# A minibinder against ferrous iron transport protein A

The starting design was an 89-residue minibinder that laid its second strand alongside a strand of ferrous iron transport protein A.

Target sequence: MRKKLSQMKYGEKGIVKDIDNDLKERIAGMGIRIGKELKMITKQPMKGPVVVLVDGARTSLGVGIADKIKVEVAE

Starting binder sequence: QPFLFKFEDGGQQYVIILLPPTSEVPPFEGVDYKKSRKRAEEYLKKKGVVSDEALLVFVEVVLSFKALSGKEISDKTLDKVLEQYKAQQ

The predicted pose of the binder on its target:
Amino acid sequence: MRKKLSQMKYGEKGIVKDIDNDLKERIAGMGIRIGKELKMITKQPMKGPVVVLVDGARTSLGVGIADKIKVEVAE
Amino acid sequence: QPFLFKFEDGGQQYVIILLPPTSEVPPFEGVDYKKSRKRAEEYLKKKGVVSDEALLVFVEVVLSFKALSGKEISDKTLDKVLEQYKAQQ
Repeated sequence: MRKKLSQMKYGEKGIVKDIDNDLKERIAGMGIRIGKELKMITKQPMKGPVVVLVDGARTSLGVGIADKIKVEVAE
Repeated sequence: QPFLFKFEDGGQQYVIILLPPTSEVPPFEGVDYKKSRKRAEEYLKKKGVVSDEALLVFVEVVLSFKALSGKEISDKTLDKVLEQYKAQQ
């Protein structure tokens, strides 16, 4: 199932499938690129930064950024 | 252009990626915005940094670190963030 990163549930894992072009190159160096696994670690991701685990790093993404990243998750 | 911060604190790697802020970030789980704003203001004043943008960035950094770690951010860790912020100006 494909959704925005901002729509992931707490504890859910997903694989990055797409990133808006204006962001892709800039965040790849931080470990967020197509094919990477993310784990959602924000319990209530409604209004603040979205927090994920990627490659052992605790990563905070501004809500505007999280909406620009698409992930594939298990149903 | 997003601001990009990558640093280690207590043996744990942290990454903070945020868009240039245009307004204050609303409160989110487990973090008091007013407390975080005061923390950022006090730190930046100590460092002689006078900038509306820097204040909003550092408020979001303080908020994000608390959300990421559950800990209060130290001046030592903020020094690492400030170095990277200046390199992105």

Binder residues Q13, V15 and I17 formed backbone hydrogen bonds with target R58, S60 and G62. On one side of this pairing, binder L4, K6, V15 and I17 gathered around target M30. On the other, S64 and L68 of the binder's second helix met target S60.

All structures and effects described here came from computational assessment of the interface, with no experiments. Each step edited the parent sequence, meaning the best binder so far, and was compared with it.

## The paired strands and adjoining loop

Step 1 combined Y14->F, at a strand residue lying against target R58, with L18->S, at a loop residue grazing target G62 and I65. Predicted affinity decreased. The variant could not be placed reliably on the target, which left the cause open.

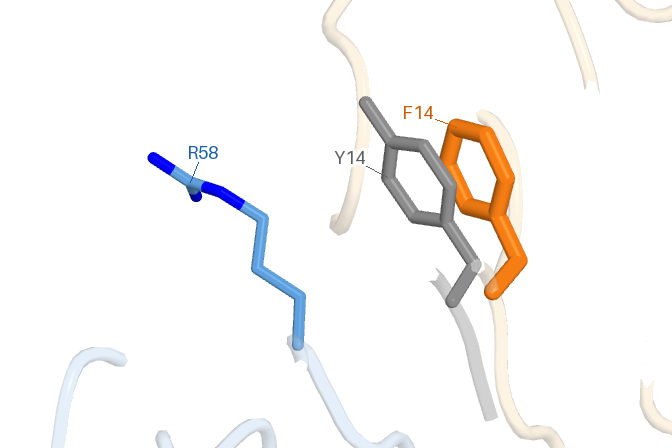
Y14->F beside target R58, with the old side chain in gray, the new one in orange and the target in blue. Only one of the repeated predictions is pictured each time, with dashes for its possible hydrogen bonds; the description keeps to bonds found in a majority of the models.

Step 2 made V15->N and I17->F. The valine had rested on target M30 and T59, and the isoleucine on target I27, M30, L61 and I65. The pair was computed to be unfavorable. No dependable complex emerged, though a polar amide and a bulky ring could each fit this largely nonpolar patch poorly.

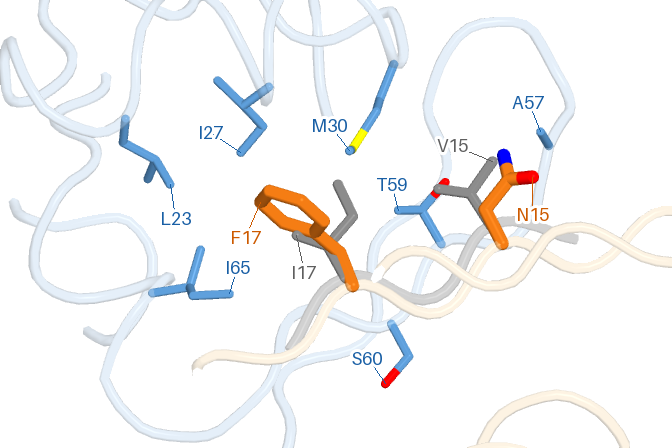
V15->N and I17->F among target I27, M30, T59 and I65.

In step 3, L4->R replaced a first-strand contact with target M30, and E29->Q altered a loop residue that skimmed target K43 and Q44. The edits were predicted to weaken binding. The new contacts were uncertain, but an arginine near target R26 might suffer charge repulsion.

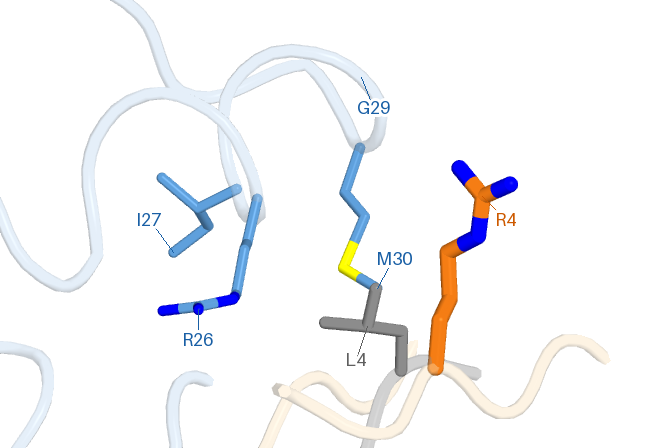
L4->R near target R26, I27, G29 and M30.

Step 4 made the single edit L19->D, in the loop after the second strand, where leucine had leaned on target G64 and I65. Predicted affinity increased greatly, and this variant became the parent sequence. The aspartate sat against target G62 and hydrogen-bonded to the backbone of target V63, G64 and I65, while binder P2 traded target L23 for I65. Target V63 to I65 begin a helix, where backbone NH groups lack their usual partners, so the carboxylate probably served as a cap, which leucine cannot do.

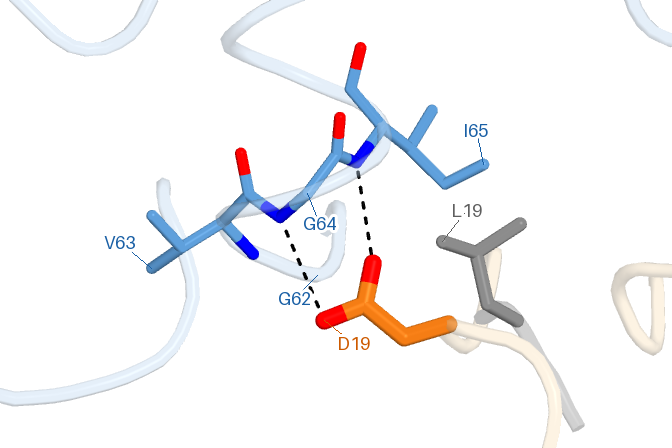
L19->D at target G62, V63, G64 and I65.

## The patch around target M30

Step 5 paired Q12->M with I17->F. Binder Q12 had touched target R58 and hydrogen-bonded to the backbone of target G56, while I17 occupied the nonpolar patch. The combination was computed to be strongly unfavorable. Without a trustworthy model of the complex, a lost hydrogen bond and crowding by the ring were only possibilities.

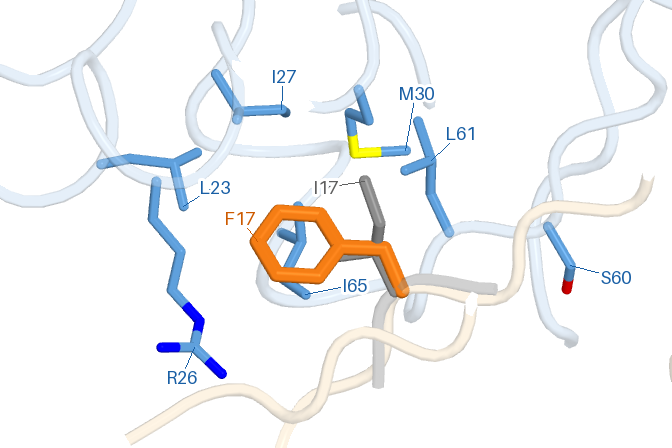
I17->F with target I27, M30, L61 and I65.

Step 6 changed only that isoleucine, with I17->N amid target I27, M30, L61 and I65. Predicted affinity decreased sharply. The binder's position became uncertain, but asparagine is similar in size and far more polar, which suggested that this site needs a hydrophobic side chain.

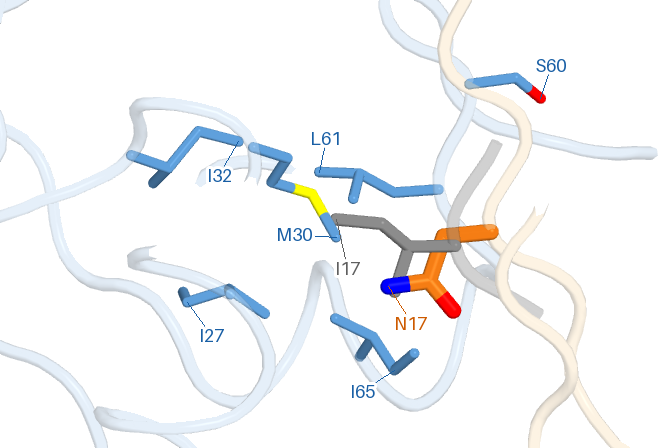
I17->N with target I27, M30, I32, L61 and I65.

In step 7, K6->L and V15->H changed two neighbors of target M30, with the valine also reaching target T59. They were predicted to weaken binding greatly. Binder L6 still touched target M30, and H15 kept the strand pairing while adding contact with target A57 and a hydrogen bond to the M30 backbone. Burying a larger, polar ring may have cost more than those contacts returned.

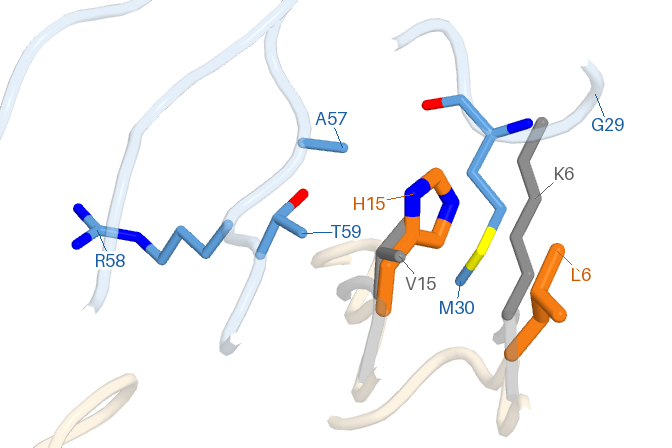
V15->H and K6->L around target M30, A57 and T59.

## Both faces of the target strand

Step 8 introduced E29->Y, at a position without lasting target contact, and L68->W. The leucine had covered target V51, R58, T59 and S60, with its backbone hydrogen-bonded to R58. This was computed to be highly unfavorable. Binder Y29 only brushed target Q44, W68 retained just target V51 and S60, and Y14 lost target R58. The indole was plausibly too bulky to settle where leucine had.

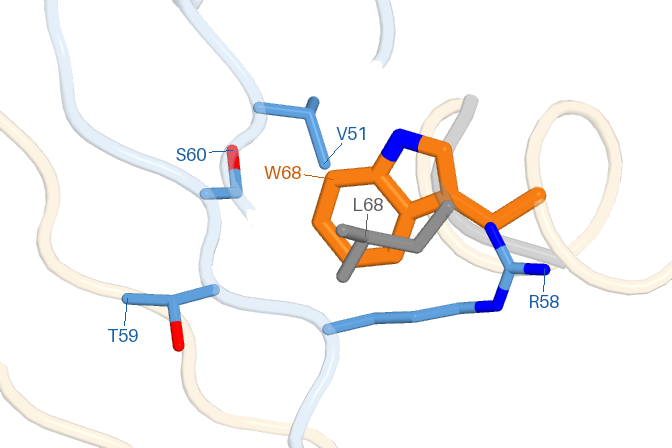
L68->W over target V51, R58, T59 and S60.

Step 9 joined F5->Y, at a residue grazing target M30, with Q13->E, at one touching target A57 and pairing with the R58 backbone. A large decrease in predicted affinity followed. The contacts were unchanged and did not explain it.

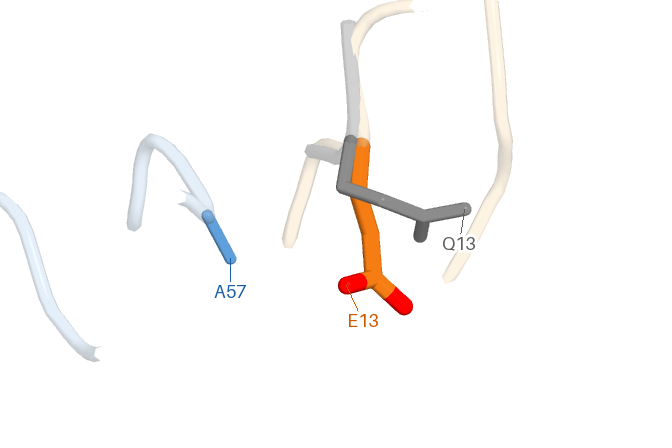
Q13->E next to target A57.

Step 10 made V15->L, facing target M30 and T59, and F28->L, where the ring had lain on target loop residues G48 and P49. Binding was predicted to weaken substantially. Binder L15 kept the valine's contacts and added target A57, whereas L28 no longer held the target loop. Either the missing ring or the loss of a strand-favoring, beta-branched residue could have been responsible.

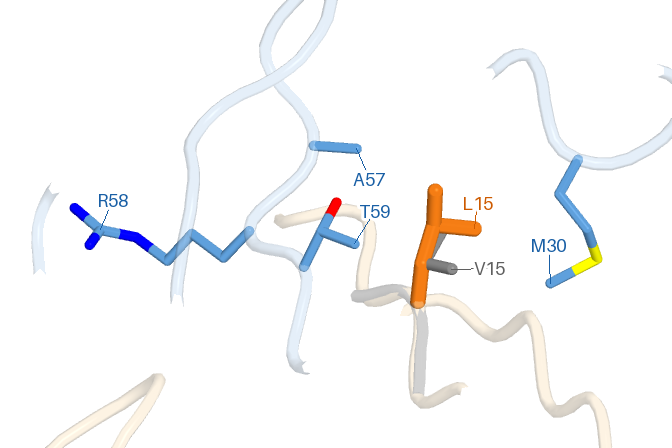
V15->L with target M30, A57, R58 and T59.

Step 11 exchanged two leucines through L4->M and L68->M. In the parent sequence, the first touched target R26 and M30, and the second target V51, R58, T59 and S60. The pair was computed to be favorable, and both edits were carried forward. The methionines preserved those contacts, binder Q88 and the P2 backbone gained hydrogen bonds to target R26, and D19 settled against target G64. Flexible nonpolar chains may have eased the fit, although neither edit could be credited alone.

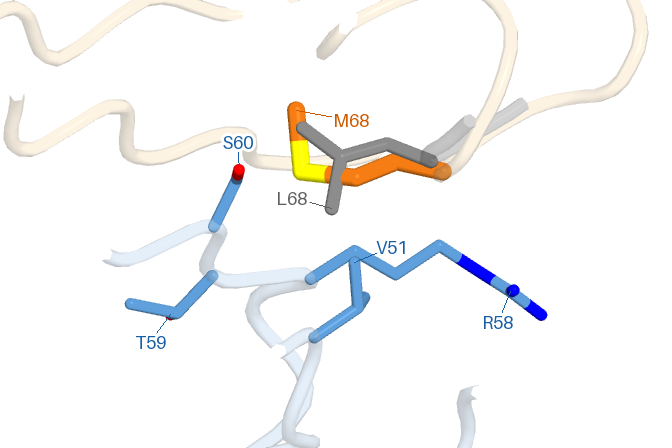
L68->M over target V51, R58, T59 and S60.

Step 12 edited the second helix with S64->L, at a serine hydrogen-bonded to target S60, and M68->W, at the methionine spanning target V51 and R58 to S60. Predicted affinity decreased steeply. Binder L64 made only glancing contact with target P49 and S60, and W68 kept its neighbors but lost the backbone hydrogen bond to target R58. The added bulk may have kept the helix from seating closely.

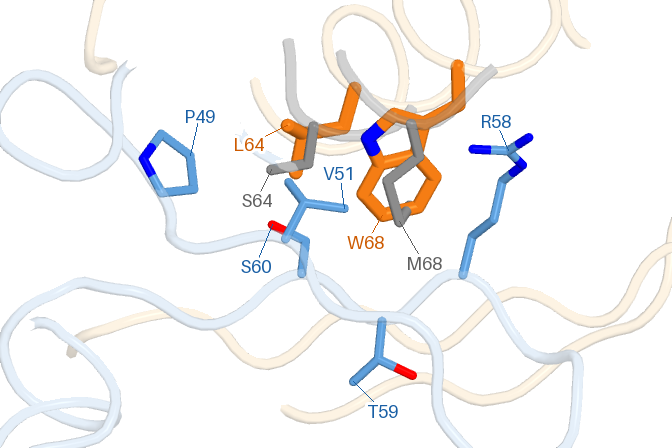
M68->W and S64->L facing target P49, V51, R58 and S60.

## The target helices and their margins

Step 13 combined K6->T, beside target M30, with P27->D, at a proline that lightly touched target K47. Predicted affinity was essentially unchanged, and the parent sequence was retained. Binder T6 still met target M30 and D27 made no persistent contact, suggesting some tolerance at both positions.

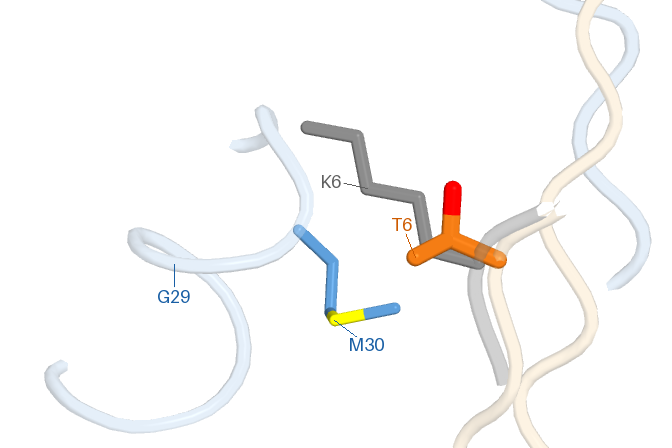
K6->T beside target G29 and M30.

In step 14, D19->L replaced the aspartate bonded to the backbone of target V63 to I65, and A67->M lengthened a helix residue with no stable target contact. The edits were predicted to weaken binding. Binder M67 reached target T42, K43, Q44, P49 and V51, but L19 lay against target G64 and I65 without hydrogen bonds, and the bonds from binder P2 and Q88 to target R26 disappeared. The new packing apparently could not make up for the helix cap.

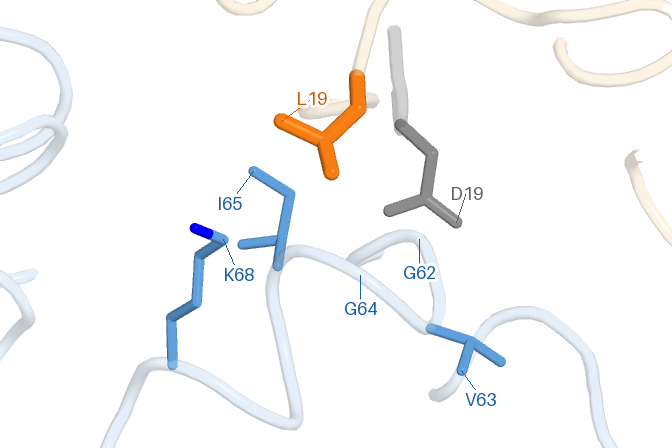
D19->L at target G62, V63, G64 and I65.

Step 15 made M4->Q, against target R26 and M30, and Y14->W, against target R58. The result was computed to be very unfavorable. Binder Q4 hydrogen-bonded to the backbone of target R26 and touched target I27 and M30. Binder W14 stayed on target R58, but Q12 lost both that residue and its bond to target G56. An amide in nonpolar surroundings, or displacement of Q12 by the larger ring, could account for this.

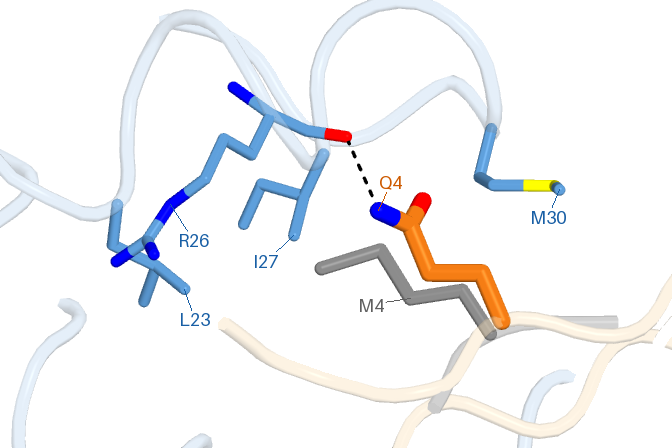
M4->Q among target L23, R26, I27 and M30.

Step 16 brought together Q1->Y, at a terminus that skimmed target R26, and V15->E, over target M30 and T59. Predicted affinity decreased. Binder E15 added a hydrogen bond to the backbone of target G31, and K6 added one to that of target G29. The Y1 backbone bonded to target R26, which lost its bonds to binder P2 and Q88. Partly burying a charge may have outweighed the gains.

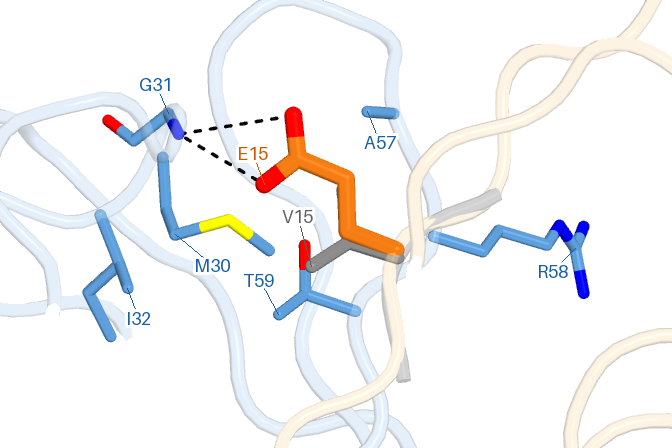
V15->E near target M30, G31 and T59.

## The binder helix over target P49 and S60

Step 17 made E29->P, at a loop position with no consistent target contact, and S64->A, at the serine bonded to target S60. The edits were predicted to strengthen binding, and both entered the parent sequence. Binder P29 remained unengaged and A64 only grazed target S60, so the contacts did not explain the gain. Proline may have stiffened the loop, or alanine may have stabilized the helix.

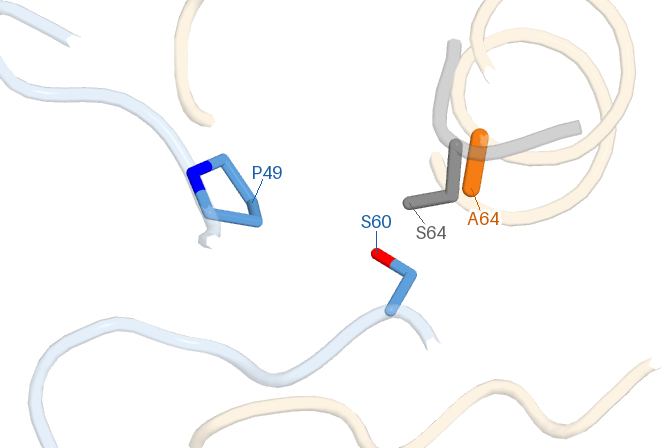
S64->A opposite target P49 and S60.

Step 18 applied E60->Y and A64->L to helix residues that lightly touched target P49 and S60, respectively. The pair was computed to be unfavorable. Binder Y60 found no steady partner, L64 pressed on target P49 and S60, and binder P26 lost its contact with target P49. The leucine may have crowded the neighboring loop.

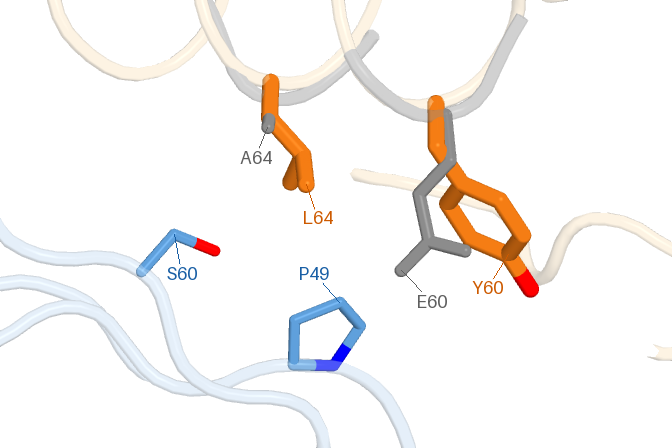
A64->L and E60->Y opposite target P49 and S60.

## The interface as a whole

The best design came from step 17 and carried L4->M, L19->D, E29->P, S64->A and L68->M. Its predicted affinity was far higher than that of the starting design.

Final binder sequence: QPFMFKFEDGGQQYVIILDPPTSEVPPFPGVDYKKSRKRAEEYLKKKGVVSDEALLVFVEVVLAFKAMSGKEISDKTLDKVLEQYKAQQ

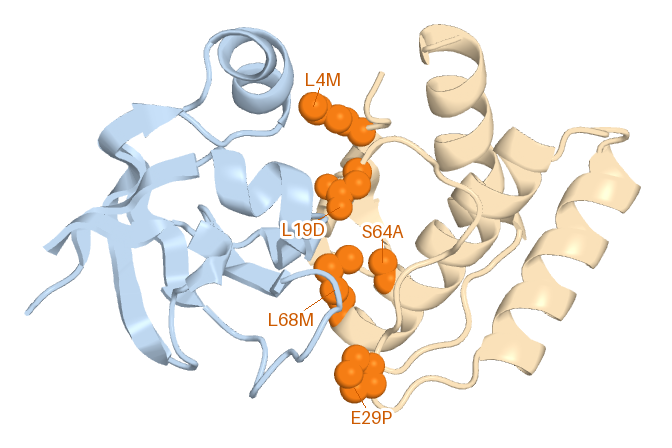
The final complex, with the target in pale blue, the binder in pale orange and side chains that differ from the start as orange spheres.

The predictions favored a binder strand paired with target R58 to G62, followed by an aspartate at position 19 to cap the target helix. Toward target M30, they favored aliphatic side chains: isoleucine at binder position 17, valine at 15 and a flexible nonpolar residue at 4. On the other face, the best design placed methionine at 68 over target V51 and the paired strand, kept position 64 small, and retained F28 against target P49. It also kept binder Q12, Q13 and Y14 along target G56 to R58.

The predictions disfavored asparagine at binder position 17. They also disfavored variants with phenylalanine at 17, polar residues at 4, larger or polar residues at 15, leucine at 64 or tryptophan at 68, although that evidence came from paired edits. Extra contacts alone were a poor guide to predicted affinity, which seemed to depend more on matching each side chain's size and polarity to its site.